# Nanobody mutations at a proline-rich site on inorganic pyrophosphatase

Proline was the most distinctive residue of this site on an Actinomycetes inorganic pyrophosphatase, recurring all along the C-terminal tail. A glycine-containing loop and parts of nearby helices and strands completed the surface offered to the binder, a nanobody. All structures and outcomes described here were computed, and none was measured.

Target sequence: MGDFFALLDALARGNDLVVDRPRGRPHPRIPEAVYPLDYGHLLGTRGGDGAEVDVFVGSARGLGVVGVLLTTDLAKGDVETKVLLDCTADEIAAARAFCADVLRIGGELVPRPPPSPASSPSPPPSGTR

Starting nanobody: EVQLVESGGGLVQPGRSLTLSCAASGFTGPAIWEGWYRQAPGKQRELVAAISVVETYYADSVKGRFTISRDNAKNSIYLQMNSLRPEDTALYYCARLYYNSGGDLYEVWGQGTQVTVSS

A model of the two together, with the target as the first chain:
Amino acid sequence: MGDFFALLDALARGNDLVVDRPRGRPHPRIPEAVYPLDYGHLLGTRGGDGAEVDVFVGSARGLGVVGVLLTTDLAKGDVETKVLLDCTADEIAAARAFCADVLRIGGELVPRPPPSPASSPSPPPSGTR
Amino acid sequence: EVQLVESGGGLVQPGRSLTLSCAASGFTGPAIWEGWYRQAPGKQRELVAAISVVETYYADSVKGRFTISRDNAKNSIYLQMNSLRPEDTALYYCARLYYNSGGDLYEVWGQGTQVTVSS
């Protein structure tokens, strides 16, 4: 558990999630910008802007962190990492489009990479656990 | 308990095709990554192809020849292997990376299926 995404997933699992902007909720400063999926933050965490870590929450319960969106908000003067938790492919596309096209803050997708062979031991015989 | 079972291996001539299957059972949630690894005698295990909700991955040595796919209804992944070469000879394993109900990250492996490419 030493890589960025494993640590980020542990952070998300170890802290309470609060959904501030449920799906369908307008953005507080841009009323026509309607959230395409649940958006919130992790209590007790601290992101790049000093506020709590932001999370898009999808419908694939139990999936975990599948990636992040990197955003740059010129109006606020900040760069943030927005976590993609439990998101399906369609939800990732929707979150990306929302950030890039509606909020105009970018939305560079960094997907969670596959496990490398160097980080996995030789496979044990298939078993029950 | 969770289990992955590979099938579809065998002896084939160079240039031929083979489809590997991996059936998953006992899982209660989705996987972050599912993939195919292979290990030839005397070599380290290598990732061949992998699939997630975001993307697919292929090792350079198999790009354009191998295709990974997923059937959600059968909870299975497949590896279509075309234009097989002797250097593709290996024991092929499927693997799944997922979180259990307790939030622990698990890596589950199948027993492997042998692919031998020889004239």

Numbering ran sequentially along each chain, without an antibody scheme. In the starting model, binder W33 lay along target R112–P115, binder P30 and V53 met the loop at target L63, and binder Y99 reached the helix carrying target D9 and R13. Each candidate was built on the template, the best design at that point.

## Y99T

In the prediction, Y99T seemed not to matter for binding. The CDR3 tyrosine had hydrogen-bonded to target D9 and rested against D9 and R13, whereas threonine bonded to the backbone of target L63. One polar contact may have offset the other. The starting design remained the template.

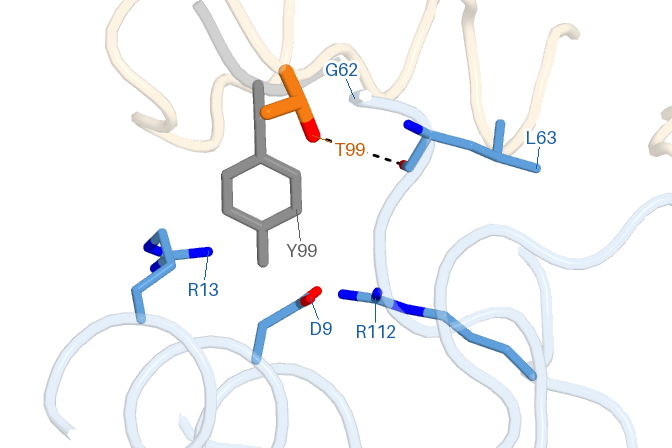
Y99T near target D9, R13, G62, L63 and R112, with the old side chain gray, the new one orange and target residues blue. The close-ups each come from a single predicted structure, whose polar contacts are dashed; the text follows the consensus of the predictions, so the two can differ.

## A31W

The computed outcome of A31W was a loss of binding. The CDR1 alanine had only grazed target L63, and with tryptophan the nanobody could not be placed reliably. The indole may have lacked room, and the mutation was dropped.

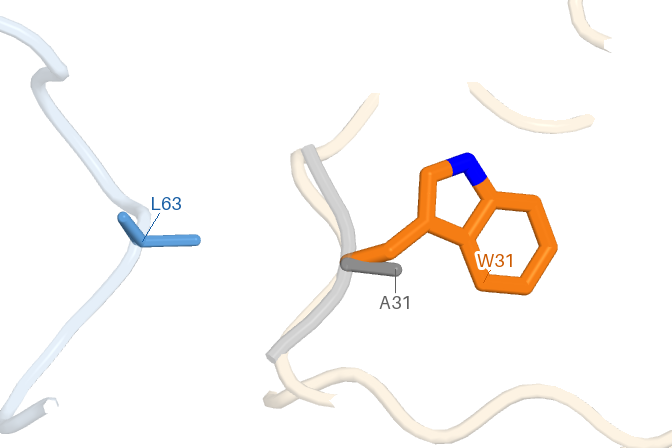
A31W beside target L63.

## P30N, W33Y and Y98F

In silico, this combination lowered affinity and was discarded. In CDR1, N30 kept target L63 but lost G62. Binder Y33 still lay along target R112–P115 and bonded to the R112 backbone, but lacked tryptophan's second bond, to P113. CDR3 position 98 made no steady contact before or after. No single mutation could be blamed.

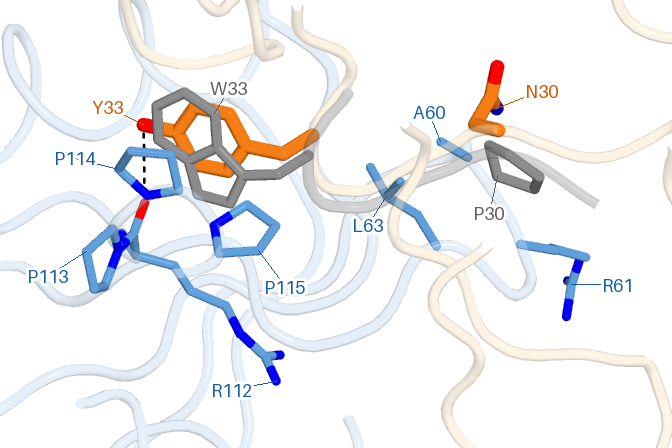
W33Y and P30N with target L63 and R112–P115.

## I32Y

I32Y appeared to hurt modelled binding. The CDR1 isoleucine had leaned on target R112, while tyrosine touched both V66 and R112 and hydrogen-bonded to their backbones. The nanobody shifted, however, suggesting that accommodating the ring cost more than the bonds returned. The template was unchanged.

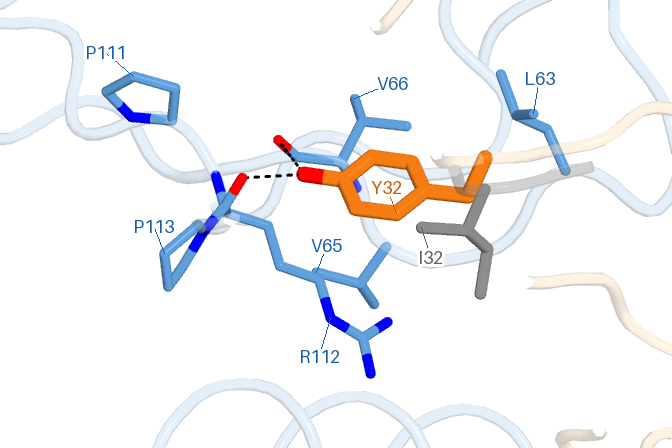
I32Y near target L63, V66 and R112.

## I32L, G103W and E107M

The predicted result of these mutations was a gain in binding, and they entered the template. Binder L32 kept target R112 and added L63. In CDR3, W103 rested against target R13, G62 and G64, where glycine had scarcely reached R13. Binder E107 had only brushed the tail, but methionine lay against target P115, S120 and P121 and formed a backbone-to-backbone hydrogen bond with S122. A flexible nonpolar chain plausibly suited proline rings better than a carboxylate, although the three contributions were not separated.

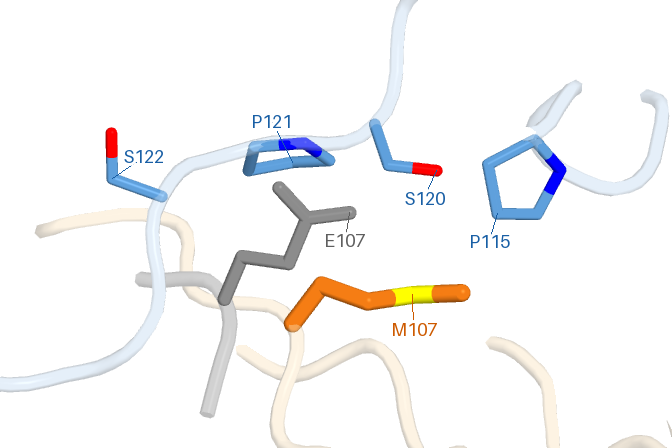
E107M with target P115 and S120–S122.

## T28E, W33M and Y99D

Computed affinity fell sharply with this set, which gave no trustworthy pose and was rejected. Binder T28 had barely reached target R129, but W33 had bonded to the target backbone at R112 and P113, and Y99 to target D9. Removing the indole from the prolines, or placing a carboxylate near D9, could each have contributed.

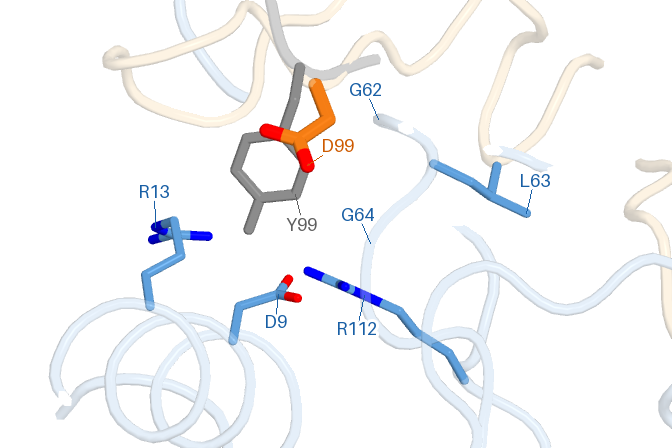
Y99D laid onto the template's pose, near target D9, R13 and G62–G64.

## Y99T on the updated template

This time Y99T seemed to help predicted binding, and it was kept. Threonine gave up the tyrosine's contact with target D9 and bonded to the backbone of target G62. Binder L32 gained target G64 and V66, while binder W103 exchanged G64 for A12. The same mutation had been neutral earlier, so its value apparently depended on the surrounding residues.

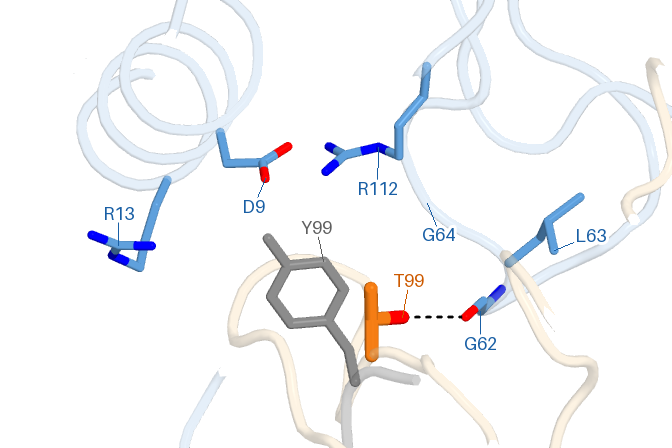
Y99T near target D9, R13, G62–G64 and R112.

## A31S

The modelled outcome of A31S was a large loss of binding, and alanine stayed. Both residues only skimmed target L63. Binder P30 lost target G62 and binder W33 gained R112, but these small changes did not explain the size of the loss.

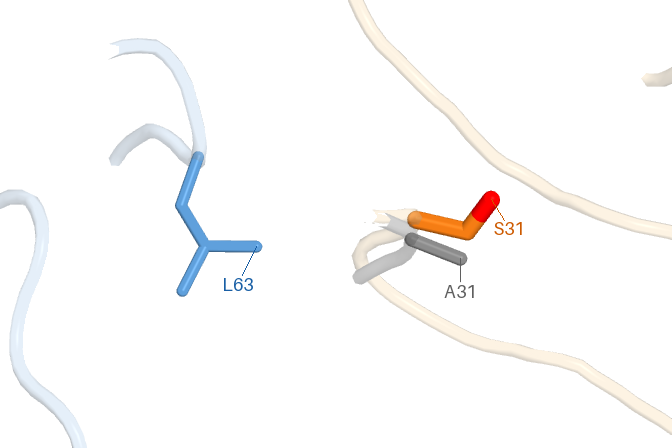
A31S beside target L63.

## L97Y

In silico, L97Y reduced affinity and was set aside. The CDR3 leucine had spanned target P115 and P121. Tyrosine touched only P115, and binder M107 lost its backbone bond to target S122. The longer, rigid side chain may have fitted less well between the prolines.

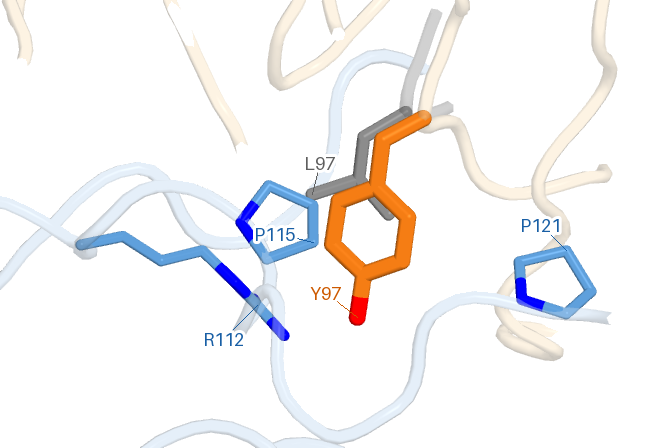
L97Y with target R112, P115 and P121.

## E55D

E55D seemed to hurt computed binding severely and was not retained. The CDR2 glutamate had rested on target P111, which aspartate, one methylene shorter, hardly reached. Binder P30 also lost target G62. With charge unchanged, side-chain length was the likelier cause.

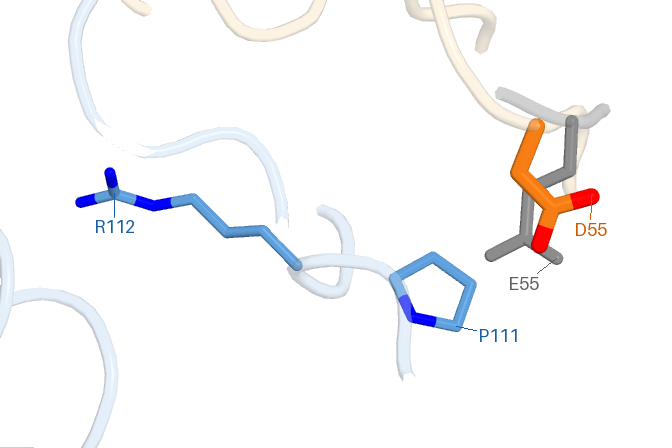
E55D beside target P111 and R112.

## M107V

The predicted consequence of M107V was a large loss of binding, so methionine stayed. Valine kept target P115 and the backbone bond to S122, but no longer met S120 or P121. A short, branched side chain apparently could not span this stretch of the tail.

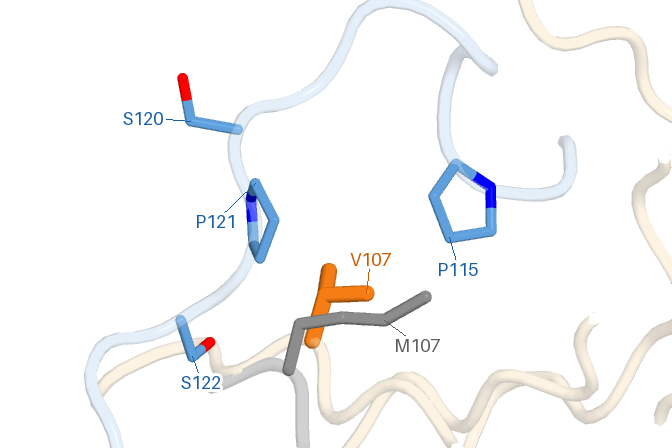
M107V with target P115 and S120–S122.

## V53F

In the model, V53F lowered affinity greatly and was discarded. The CDR2 valine had touched target L63 and V66, whereas phenylalanine met L63, T88 and A89. Binder P30, L32 and W103 lost target G62, G64 and A12, respectively, suggesting that the bulky ring disturbed packing elsewhere.

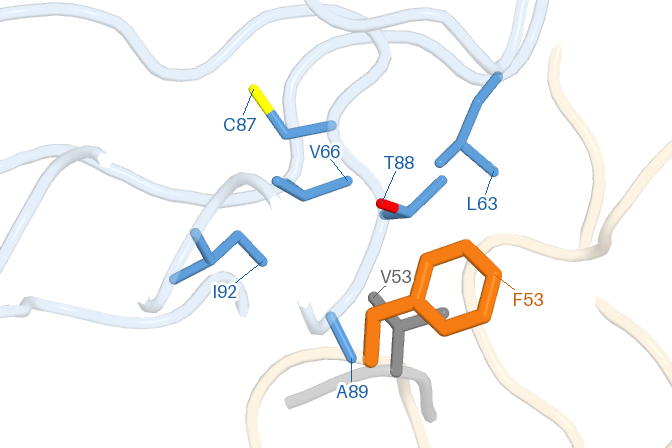
V53F among target L63, V66, T88 and A89.

## P30G, Y106K and M107V

Together these mutations appeared to weaken predicted binding, and none was kept. Binder G30 lost target G62 and barely met L63. In CDR3, K106 gave up the tyrosine's contacts with target P124 and P125, and V107 only grazed P121. The loss was milder than with M107V alone, for reasons the contacts left unclear.

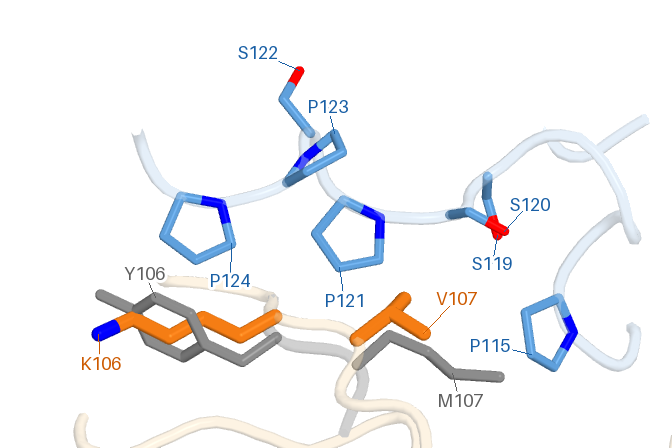
M107V and Y106K along target P115 and S119–P124.

## A31F, L32G and G102T

The computed outcome of this set was a large loss of binding, and the template stood. No reliable pose emerged. Glycine removed a side chain that had touched target L63, G64, V66 and R112, while phenylalanine added bulk where binder A31 had skimmed L63. Binder G102 had made no steady contact. The individual effects remained unresolved.

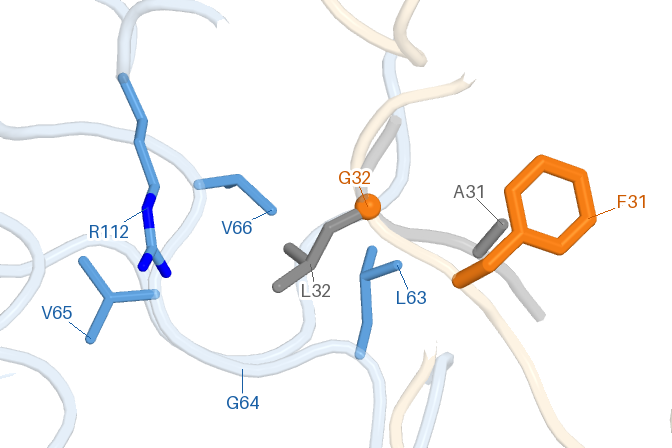
L32G and A31F near target L63–V66 and R112.

## P30S, L97G and M107I

In silico, this candidate had lower affinity and was dropped. Binder S30 kept only target L63, G97 lost target P115 and P121, and I107 held P115 alone. The pose shifted, and new hydrogen bonds from binder T99 to target R13 and L63 apparently did not repay the reduced packing.

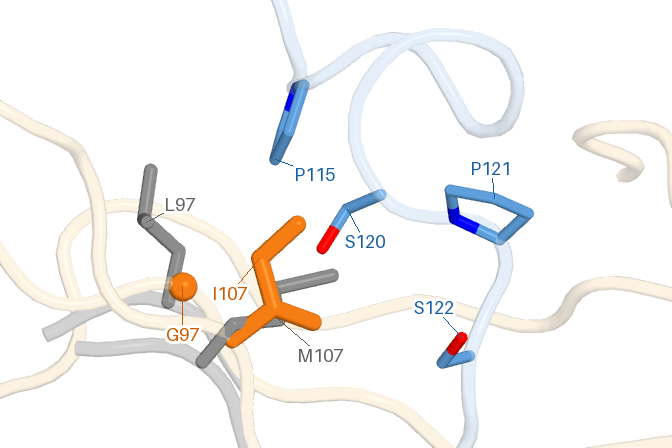
M107I and L97G with target P115 and S120–S122.

## Y106K

On its own, Y106K seemed to hurt modelled binding, and tyrosine was retained. Its ring had lain against target P124 and P125, whereas lysine found no steady partner. Aromatic faces pack well against proline rings, an interaction that a flexible, charged chain probably could not replace.

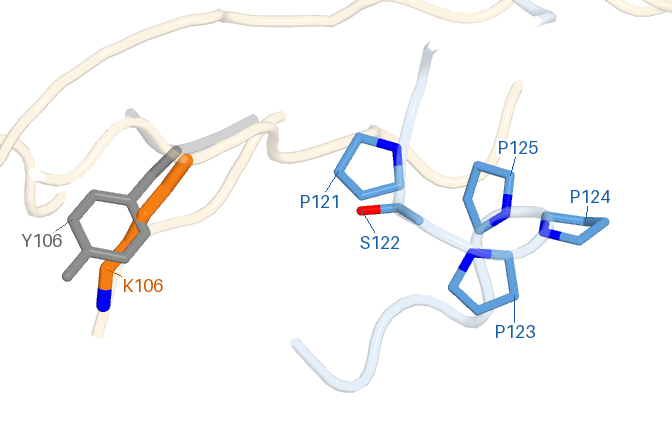
Y106K beside target P121–P125.

## P30A, T99F and Y106I

The predicted result of this combination was weaker binding, and it was not carried forward. Binder A30 lost target G62. Binder F99 touched target D9 and G64 but lacked threonine's bond to the G62 backbone. Binder I106 left target P124 and P125 and barely reached S122. A salt bridge between binder D104 and target R13 also disappeared, leaving several possible causes.

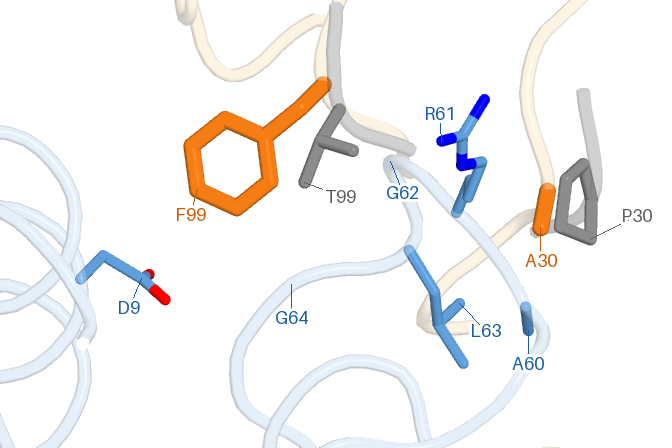
T99F and P30A near target D9 and A60–G64.

## V53I, T99N and W103Y

In silico, these mutations raised affinity, and all were adopted. Binder I53 moved from target L63 and V66 to T88, and binder N99 bonded to the backbone of L63 in place of G62. Binder W103 had rested on target A12, R13 and L85. Tyrosine instead lay against target G62, G64 and D86, hydrogen-bonding to D86 and the G62 backbone. These polar contacts may have outweighed the loss of the salt bridge from binder D104 to target R13, though no mutation was tested alone.

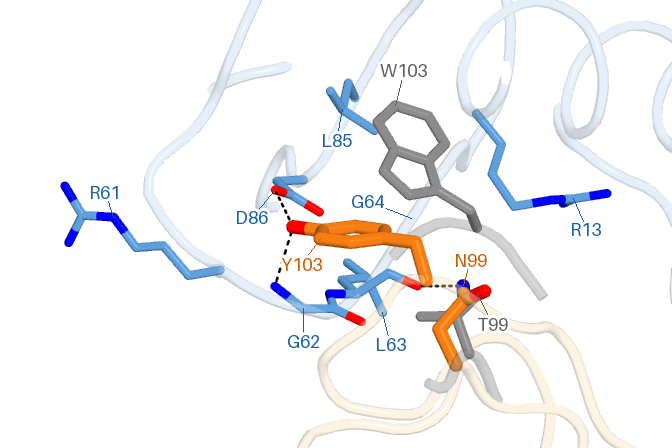
W103Y and T99N with target R13, G62–G64, L85 and D86.

## The design carrying I32L, V53I, Y99N, G103Y and E107M

That candidate was the best overall. It was predicted to bind far better than the starting nanobody, and its interface was modelled with confidence.

Final sequence: EVQLVESGGGLVQPGRSLTLSCAASGFTGPALWEGWYRQAPGKQRELVAAISIVETYYADSVKGRFTISRDNAKNSIYLQMNSLRPEDTALYYCARLYNNSGYDLYMVWGQGTQVTVSS

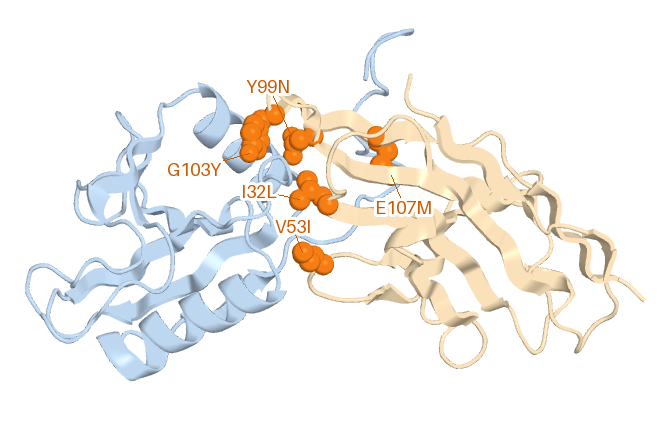
The whole final complex, with the target pale blue, the binder pale orange and side chains that differ from the start as orange spheres.

## What the predictions favored

Along the target's tail, the predictions favored aromatic and long nonpolar side chains against the prolines. Binder W33 covered target R112–P115 and made backbone hydrogen bonds, binder L97 and M107 bridged target P115 and P121, and binder Y106 covered target P123–P125. Binder E55 appeared to need its full length to reach target P111.

Around the target's G62–V66 segment, they favored aliphatic residues at binder positions 32 and 53, a small, neutral hydrogen-bonding residue at 99, and an aromatic at 103. Support for binder L32, I53, N99 and Y103, and for retaining P30 and W33, came only from combined mutations.

The predictions disfavored enlarging binder A31, placing aromatic rings at 32, 53 or 97, shortening 55 or 107, and replacing the ring at 106 with lysine. Extra hydrogen bonds did not by themselves ensure better predicted binding, particularly when the pose shifted.